Student: What stands out at this site on the Microvirus nonstructural protein?

Tutor: A methionine in a loop, just ahead of a strand rich in leucine and isoleucine. All structures and binding outcomes here are computed, not measured.

Student: The target is: MNIKVYAIRDICTGYMTPTFEINDAVAIRNFEHAVTSVDSVLRSHASDFDLFRIGQYDSDTGRMMPVEMPILLRSGKDVLLDA

The starting minibinder, our first reference, is: GEREEERERLIRIVRQVIERARELAEIFKDNRKAFERALRRLIRNFKSFIKELGVEPEEVKEVFYEEVDKALGRGDDEDAFRFARFLFDEEMAQ

This is the structural model for those sequences.
């Protein structure tokens, strides 16, 4: 099974601990929820955070396959503007 | 050689950008403003990443235009790719 690997990038400190999601839509939805949650530090500094897809994981073979360049999926700035 | 490997890597990166631009056109097919904003961020992110790699600006332009022209030659998503080229020109001019 091909599982995708994601990370939030903080403009100041770099990429945070990666997470695994089935697809981009789920990763984006979870990111948007985190940025808009009143209990999240991500909400107070949403413009500092961007969501990237950074690779994929094949659960049949155990192989990790990084992308050549982290792919920007959603910017925290845009989540606030679109909300 | 090392030069050829660097160029091949750049080609692969640009193809990722083009594929993402196609995806954005589909995601935001009913919202032109959101599409344009997302594509602008994609192009800015690409420029920032390439700058960190230290690739010469003229080589980046050459590869980007070649790959965009190939994508346009397939006849799909022409508006998205022409806008991506416009945004790329804007970013490279600063």
């Amino acid at each position: 099974m091909n599982i995708k690997v994601y990370a939030i990038r903080d403009i100041c400190t770099g990429y945070m601990t990666p997470t695994f999601e089935i697809n981009d839509a789920v990763a984006i939805r979870n990111f948007e929820h985190a940025v808009t949650s009143v209990d999240s530090v991500l909400r107070s500094h949403a413009s500092d955070f961007d969501l990237f897809r950074i690779g994929q994981y094949d659960s049949d073979t155990g192989r990790m396959m990084p992308v050549e360049m982290p792919i920007l999926l959603r910017s925290g700035k845009d989540v606030l503007l679109d909300a | 050689g090392e030069r050829e490997e660097e160029r091949e890597r750049l080609i692969r990166i640009v193809r990722q950008v083009i594929e993402r631009a196609r995806e954005l056109a589909e995601i935001f097919k009913d919202n032109r403003k959101a599409f344009e904003r997302a594509l602008r961020r994609l192009i800015r992110n690409f420029k920032s990443f390439i700058k960190e790699l230290g690739v010469e600006p003229e080589e980046v332009k050459e590869v980007f235009y070649e790959e965009v022209d190939k994508a346009l030659g397939r006849g799909d998503d022409e508006d998205a790719f022409r806008f991506a080229r416009f945004l790329f020109d804007e970013e490279m001019a600063q």

How do they meet?

Tutor: Binder I13 and F49 rest against that methionine, target M69. The binder's first helix follows target E68 through L73, while its second also reaches D78 and D82.

Student: Tell me if D to N at binder position 77 compromises binding.

Tutor: No, predicted binding is intact. Neither side chain makes steady target contact from this loop. The reference stays.

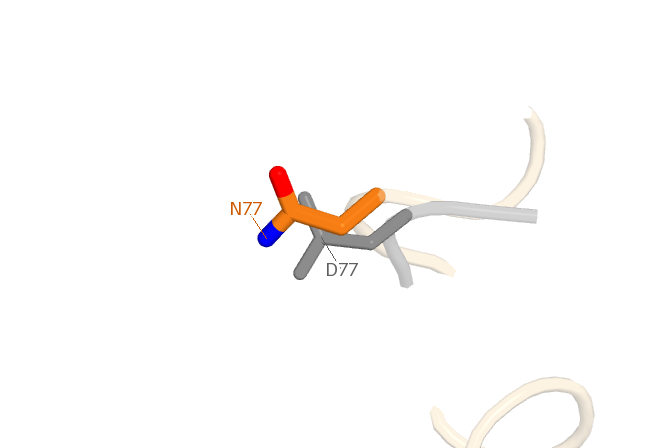
D to N at position 77, with no target residue near enough to draw; close-ups show old side chains gray, new ones orange and target residues blue. Throughout, dashed lines are the polar contacts of just the one model drawn; the text counts only contacts that most of the models share.

Student: Do R to H at position 20 and F to L at 49 improve recognition?

Tutor: No, predicted recognition is far worse, with no reliable pose. R20's hydrogen bonds to the backbone of target L72 and L73, and F49's packing on target M69 and P70, are both at stake. Either mutation could be responsible.

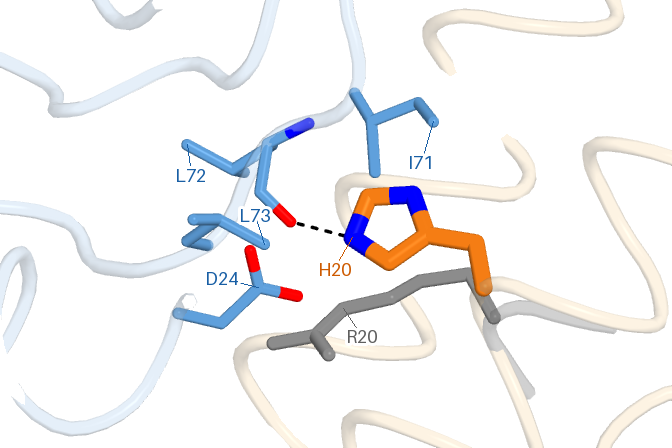
R to H at position 20, with target D24, I71, L72 and L73.

Student: Should L to A at position 42 go into affinity maturation?

Tutor: Optional; modelled binding seems unaffected. Both side chains merely graze target L72, so leucine's bulk appears dispensable. We keep the reference.

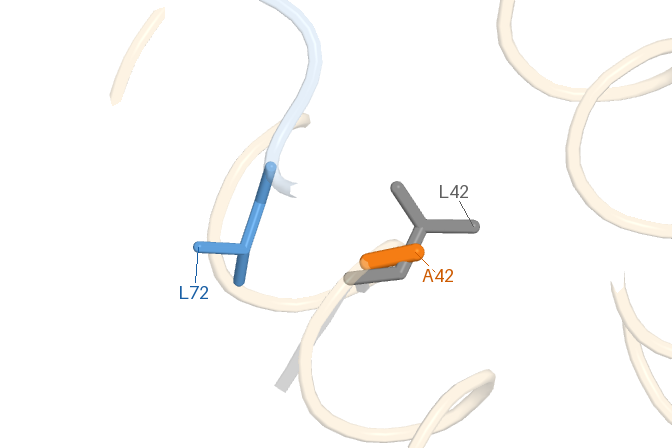
L to A at position 42, with target L72.

Student: R to I at position 41 with F to H at 49 would impair recognition. True?

Tutor: True, the model finds it impaired. I41 packs on target L72 but gives up arginine's salt bridge to target D78. H49 keeps target M69 but loses P70. Binder R20 also loses its backbone hydrogen bonds.

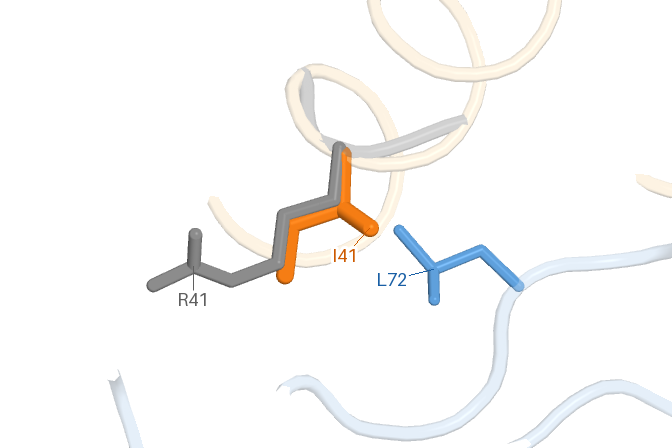
R to I at position 41, with target L72 and the old binder laid onto the new pose.

Student: Would you expect Q to W at position 16 to help engagement?

Tutor: No, it should greatly hinder it. Glutamine hydrogen-bonds to the backbone of target E68 and M69. Tryptophan only packs there, and the pose shifts, costing binder R9 its salt bridge to E68. Bulk seems a poor substitute for those bonds.

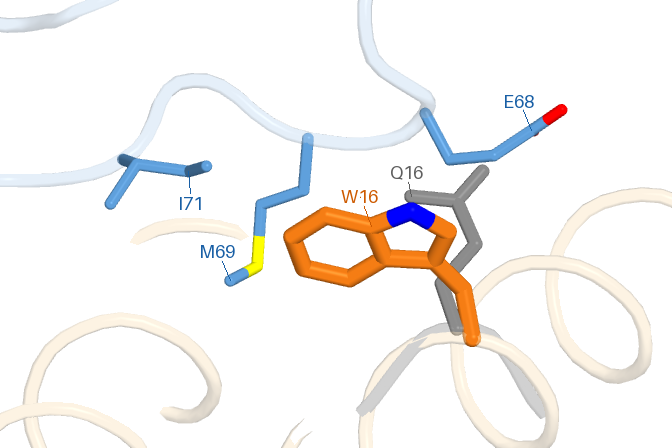
Q to W at position 16, with target E68, M69 and I71 and the old binder laid onto the new pose.

Student: Tell me if R to A at position 41 with F to Y at 49 compromises binding.

Tutor: No, computed binding holds about level, and the reference stands. Binder positions 41 and 37 lose their salt bridges to target D78. Y49 preserves the packing on target M69 and P70, and adds a hydrogen bond to E68's backbone. A gain may offset a loss.

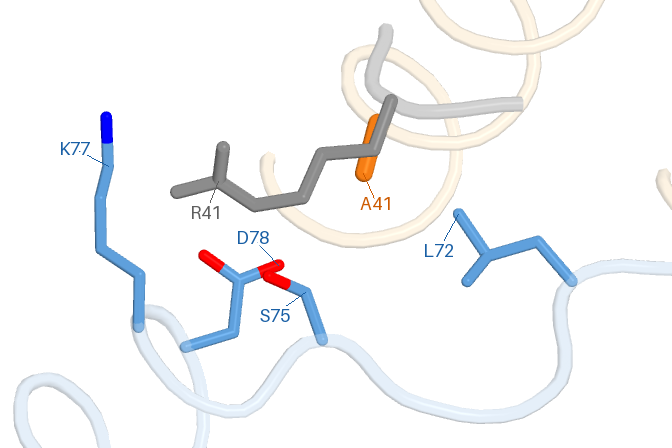
R to A at position 41, with target L72, S75, K77 and D78.

Student: Do V to E at position 17 and F to K at 49 improve recognition?

Tutor: No, predicted recognition falls sharply, and no convincing pose emerges. V17 brushes target M69 and F49 packs against it, so charges probably suit this greasy patch badly.

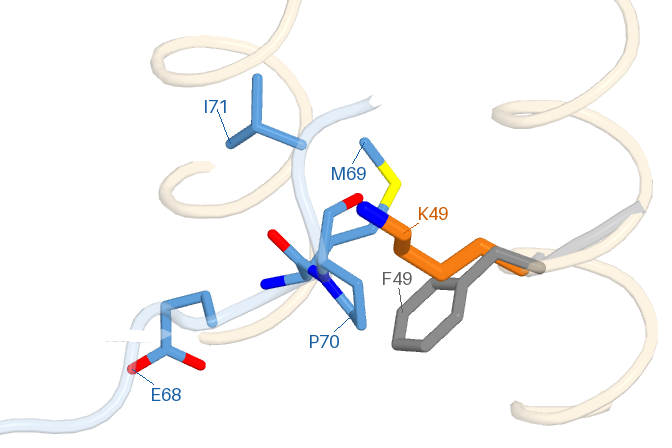
F to K at position 49, laid onto the earlier pose, with target E68, M69, P70 and I71.

Student: Should I to E at position 13 with R to S at 41 go forward?

Tutor: No; the pair is predicted to undermine binding severely, leaving the pose uncertain. Glutamate replaces a hydrophobic contact with target E68 and M69, and might repel E68. Serine removes arginine's charge near target D78, so the blame cannot be separated.

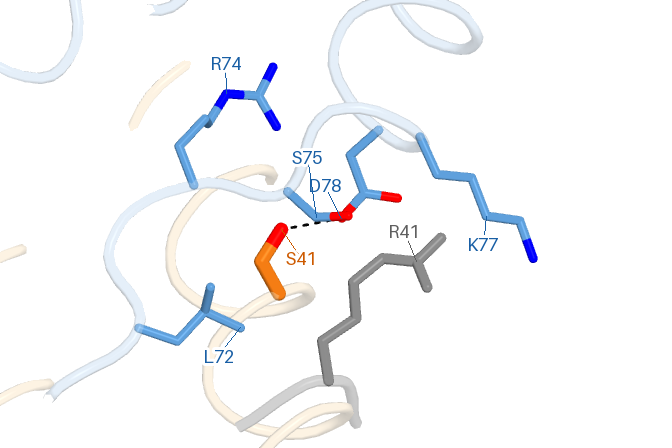
R to S at position 41, with target L72, R74, S75, K77 and D78.

Student: A to L at position 38 would impair recognition. True?

Tutor: True, according to the prediction. Alanine just skims target D78. Leucine reaches target L72 and R74, but binder R41 stops packing on target K77 and D78, and binder N45 leaves L72. The larger side chain may crowd its neighbours.

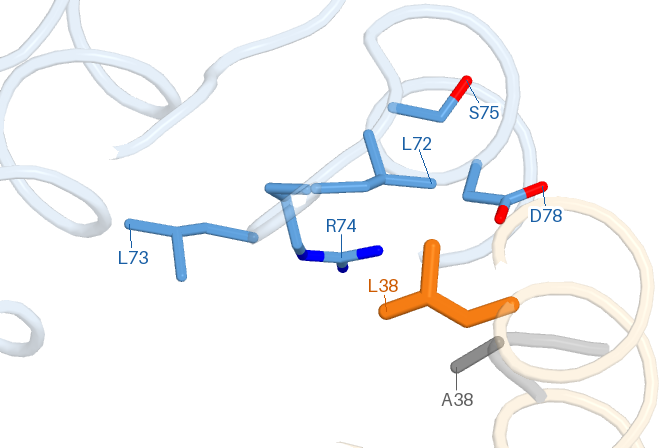
A to L at position 38, with target L72, L73, R74, S75 and D78.

Student: Would you expect Q to L at position 16 with F to I at 49 to help?

Tutor: No, engagement should suffer greatly. L16 still packs on target E68 and I71, but its side chain cannot hydrogen-bond. I49 holds target M69 and loses P70. Either loss may matter.

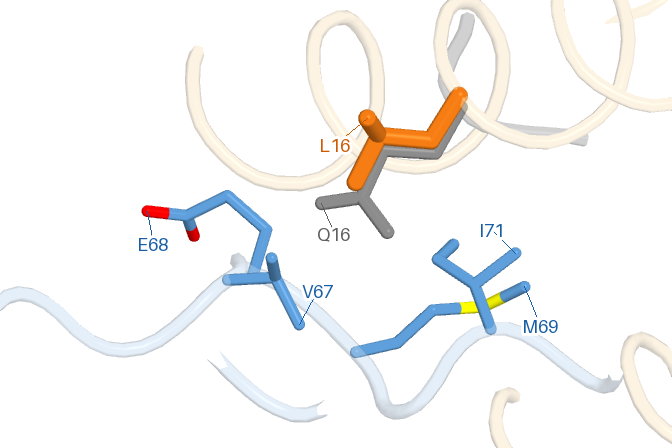
Q to L at position 16, with target V67, E68, M69 and I71.

Student: Tell me if F to I at position 46 compromises binding.

Tutor: Yes, modelled binding is compromised. Isoleucine packs on target M69, which phenylalanine only grazes. However, binder R20 loses its hydrogen bond to target L72, and binder N45 trades packing on target F52 for a bond to L72. That rearrangement may be the cost.

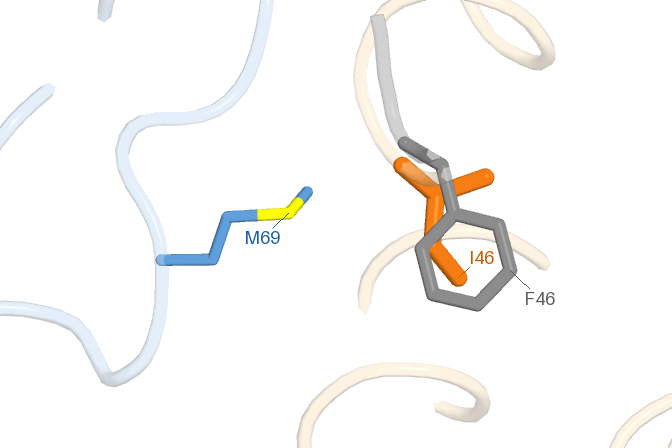
F to I at position 46, with target M69.

Student: Does A to H at position 34 improve recognition?

Tutor: Yes, predicted recognition improves, and this design becomes the reference. Alanine has no steady target contact, while histidine just reaches target D82. A hydrogen-bond donor could suit that acid, though so light a touch hardly explains the gain.

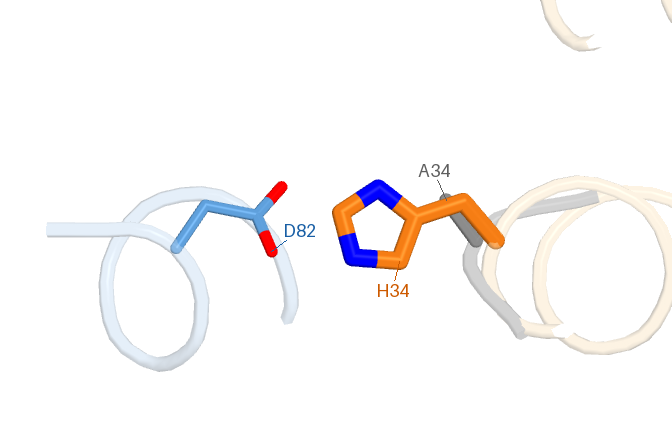
A to H at position 34, with target D82.

Student: Should A to I at position 38 join it?

Tutor: No; it seems to undermine computed binding. Unlike alanine here, isoleucine brushes target L72, L73, R74 and D78, while binder R37 stops packing on D78. As with leucine, space looks limited.

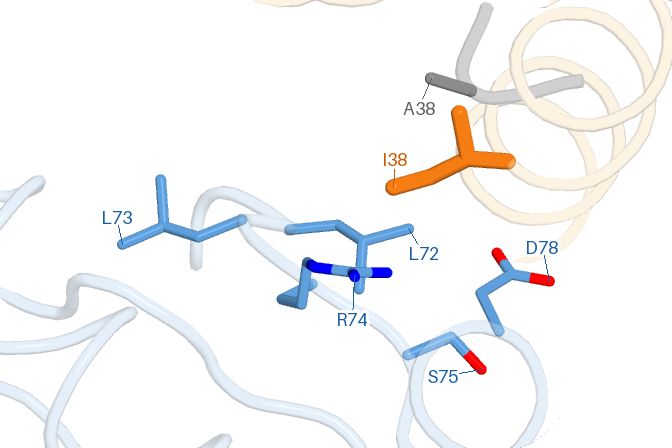
A to I at position 38, with target L72, L73, R74, S75 and D78.

Student: I to V at position 13 with F to I at 49 would impair recognition. True?

Tutor: True, it is predicted to suffer badly, with no dependable pose. Both mutations shrink side chains resting on target M69, perhaps leaving it too loosely held.

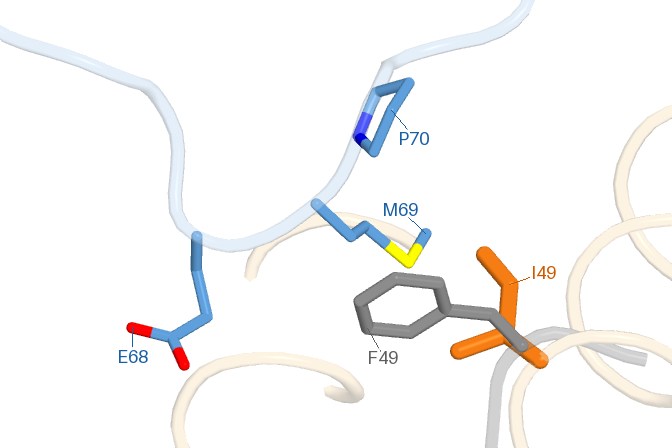
F to I at position 49, with target E68, M69 and P70.

Student: Would you expect R to Y at position 20 with L to W at 42 to help?

Tutor: No, engagement should be far poorer. Y20 keeps target I71 but lacks arginine's backbone hydrogen bonds to L72 and L73. W42 packs on target M69 and I71, where leucine only skims L72, and binder R9 loses its salt bridge to target E68. The new packing apparently cannot compensate.

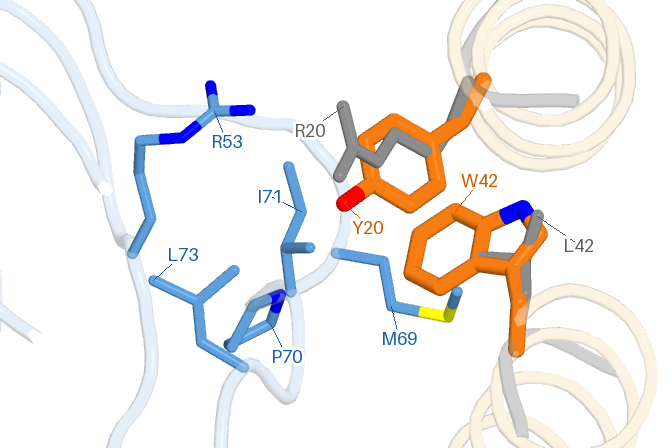
R to Y at position 20 and L to W at 42, with target R53, M69, P70, I71 and L73 and the old binder laid onto the new pose.

Student: Tell me if I to V at position 13 with L to N at 42 compromises binding.

Tutor: It doesn't; predicted binding strengthens, making this the reference. V13 retains the packing on target E68 and M69. N42's amide turns a glancing contact into a hydrogen bond with target L72's backbone, and binder N45 bonds to target P70's backbone. Those bonds plausibly help, but neither mutation is tested alone.

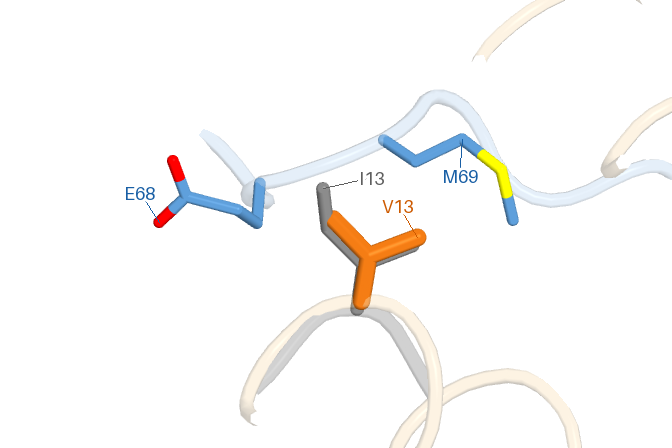
I to V at position 13, with target E68 and M69.

Student: Which design is best overall?

Tutor: This one, carrying V13, H34 and N42, is predicted to bind far better than the start: GEREEERERLIRVVRQVIERARELAEIFKDNRKHFERALRRNIRNFKSFIKELGVEPEEVKEVFYEEVDKALGRGDDEDAFRFARFLFDEEMAQ

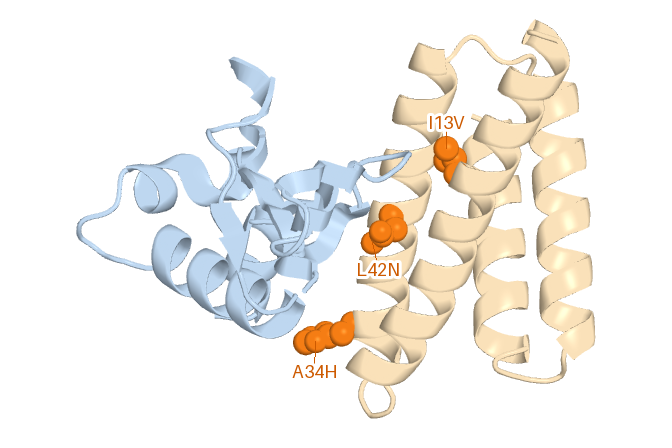
The final complex, target pale blue and binder pale orange, with side chains that differ from the start as orange spheres.

Student: So what does this target want?

Tutor: The predictions favor hydrophobic cover for target M69: isoleucine or valine at binder position 13, phenylalanine at 46, and phenylalanine or perhaps tyrosine at 49, reaching target P70. They favor polar side chains that bond to the target backbone from E68 to L73: binder Q16, R20, N42 and N45.

Target acids supply further anchors. E68 pairs with binder R9 and R12, while D78 and D82 pair with binder R37. Binder H34 hydrogen-bonds to D82 in the final model, and binder R41 bridges to D78, though it appears replaceable alongside Y49.

The predictions argue against bulk at binder position 38, new charges beside target M69, and trading backbone hydrogen bonds for hydrophobic packing.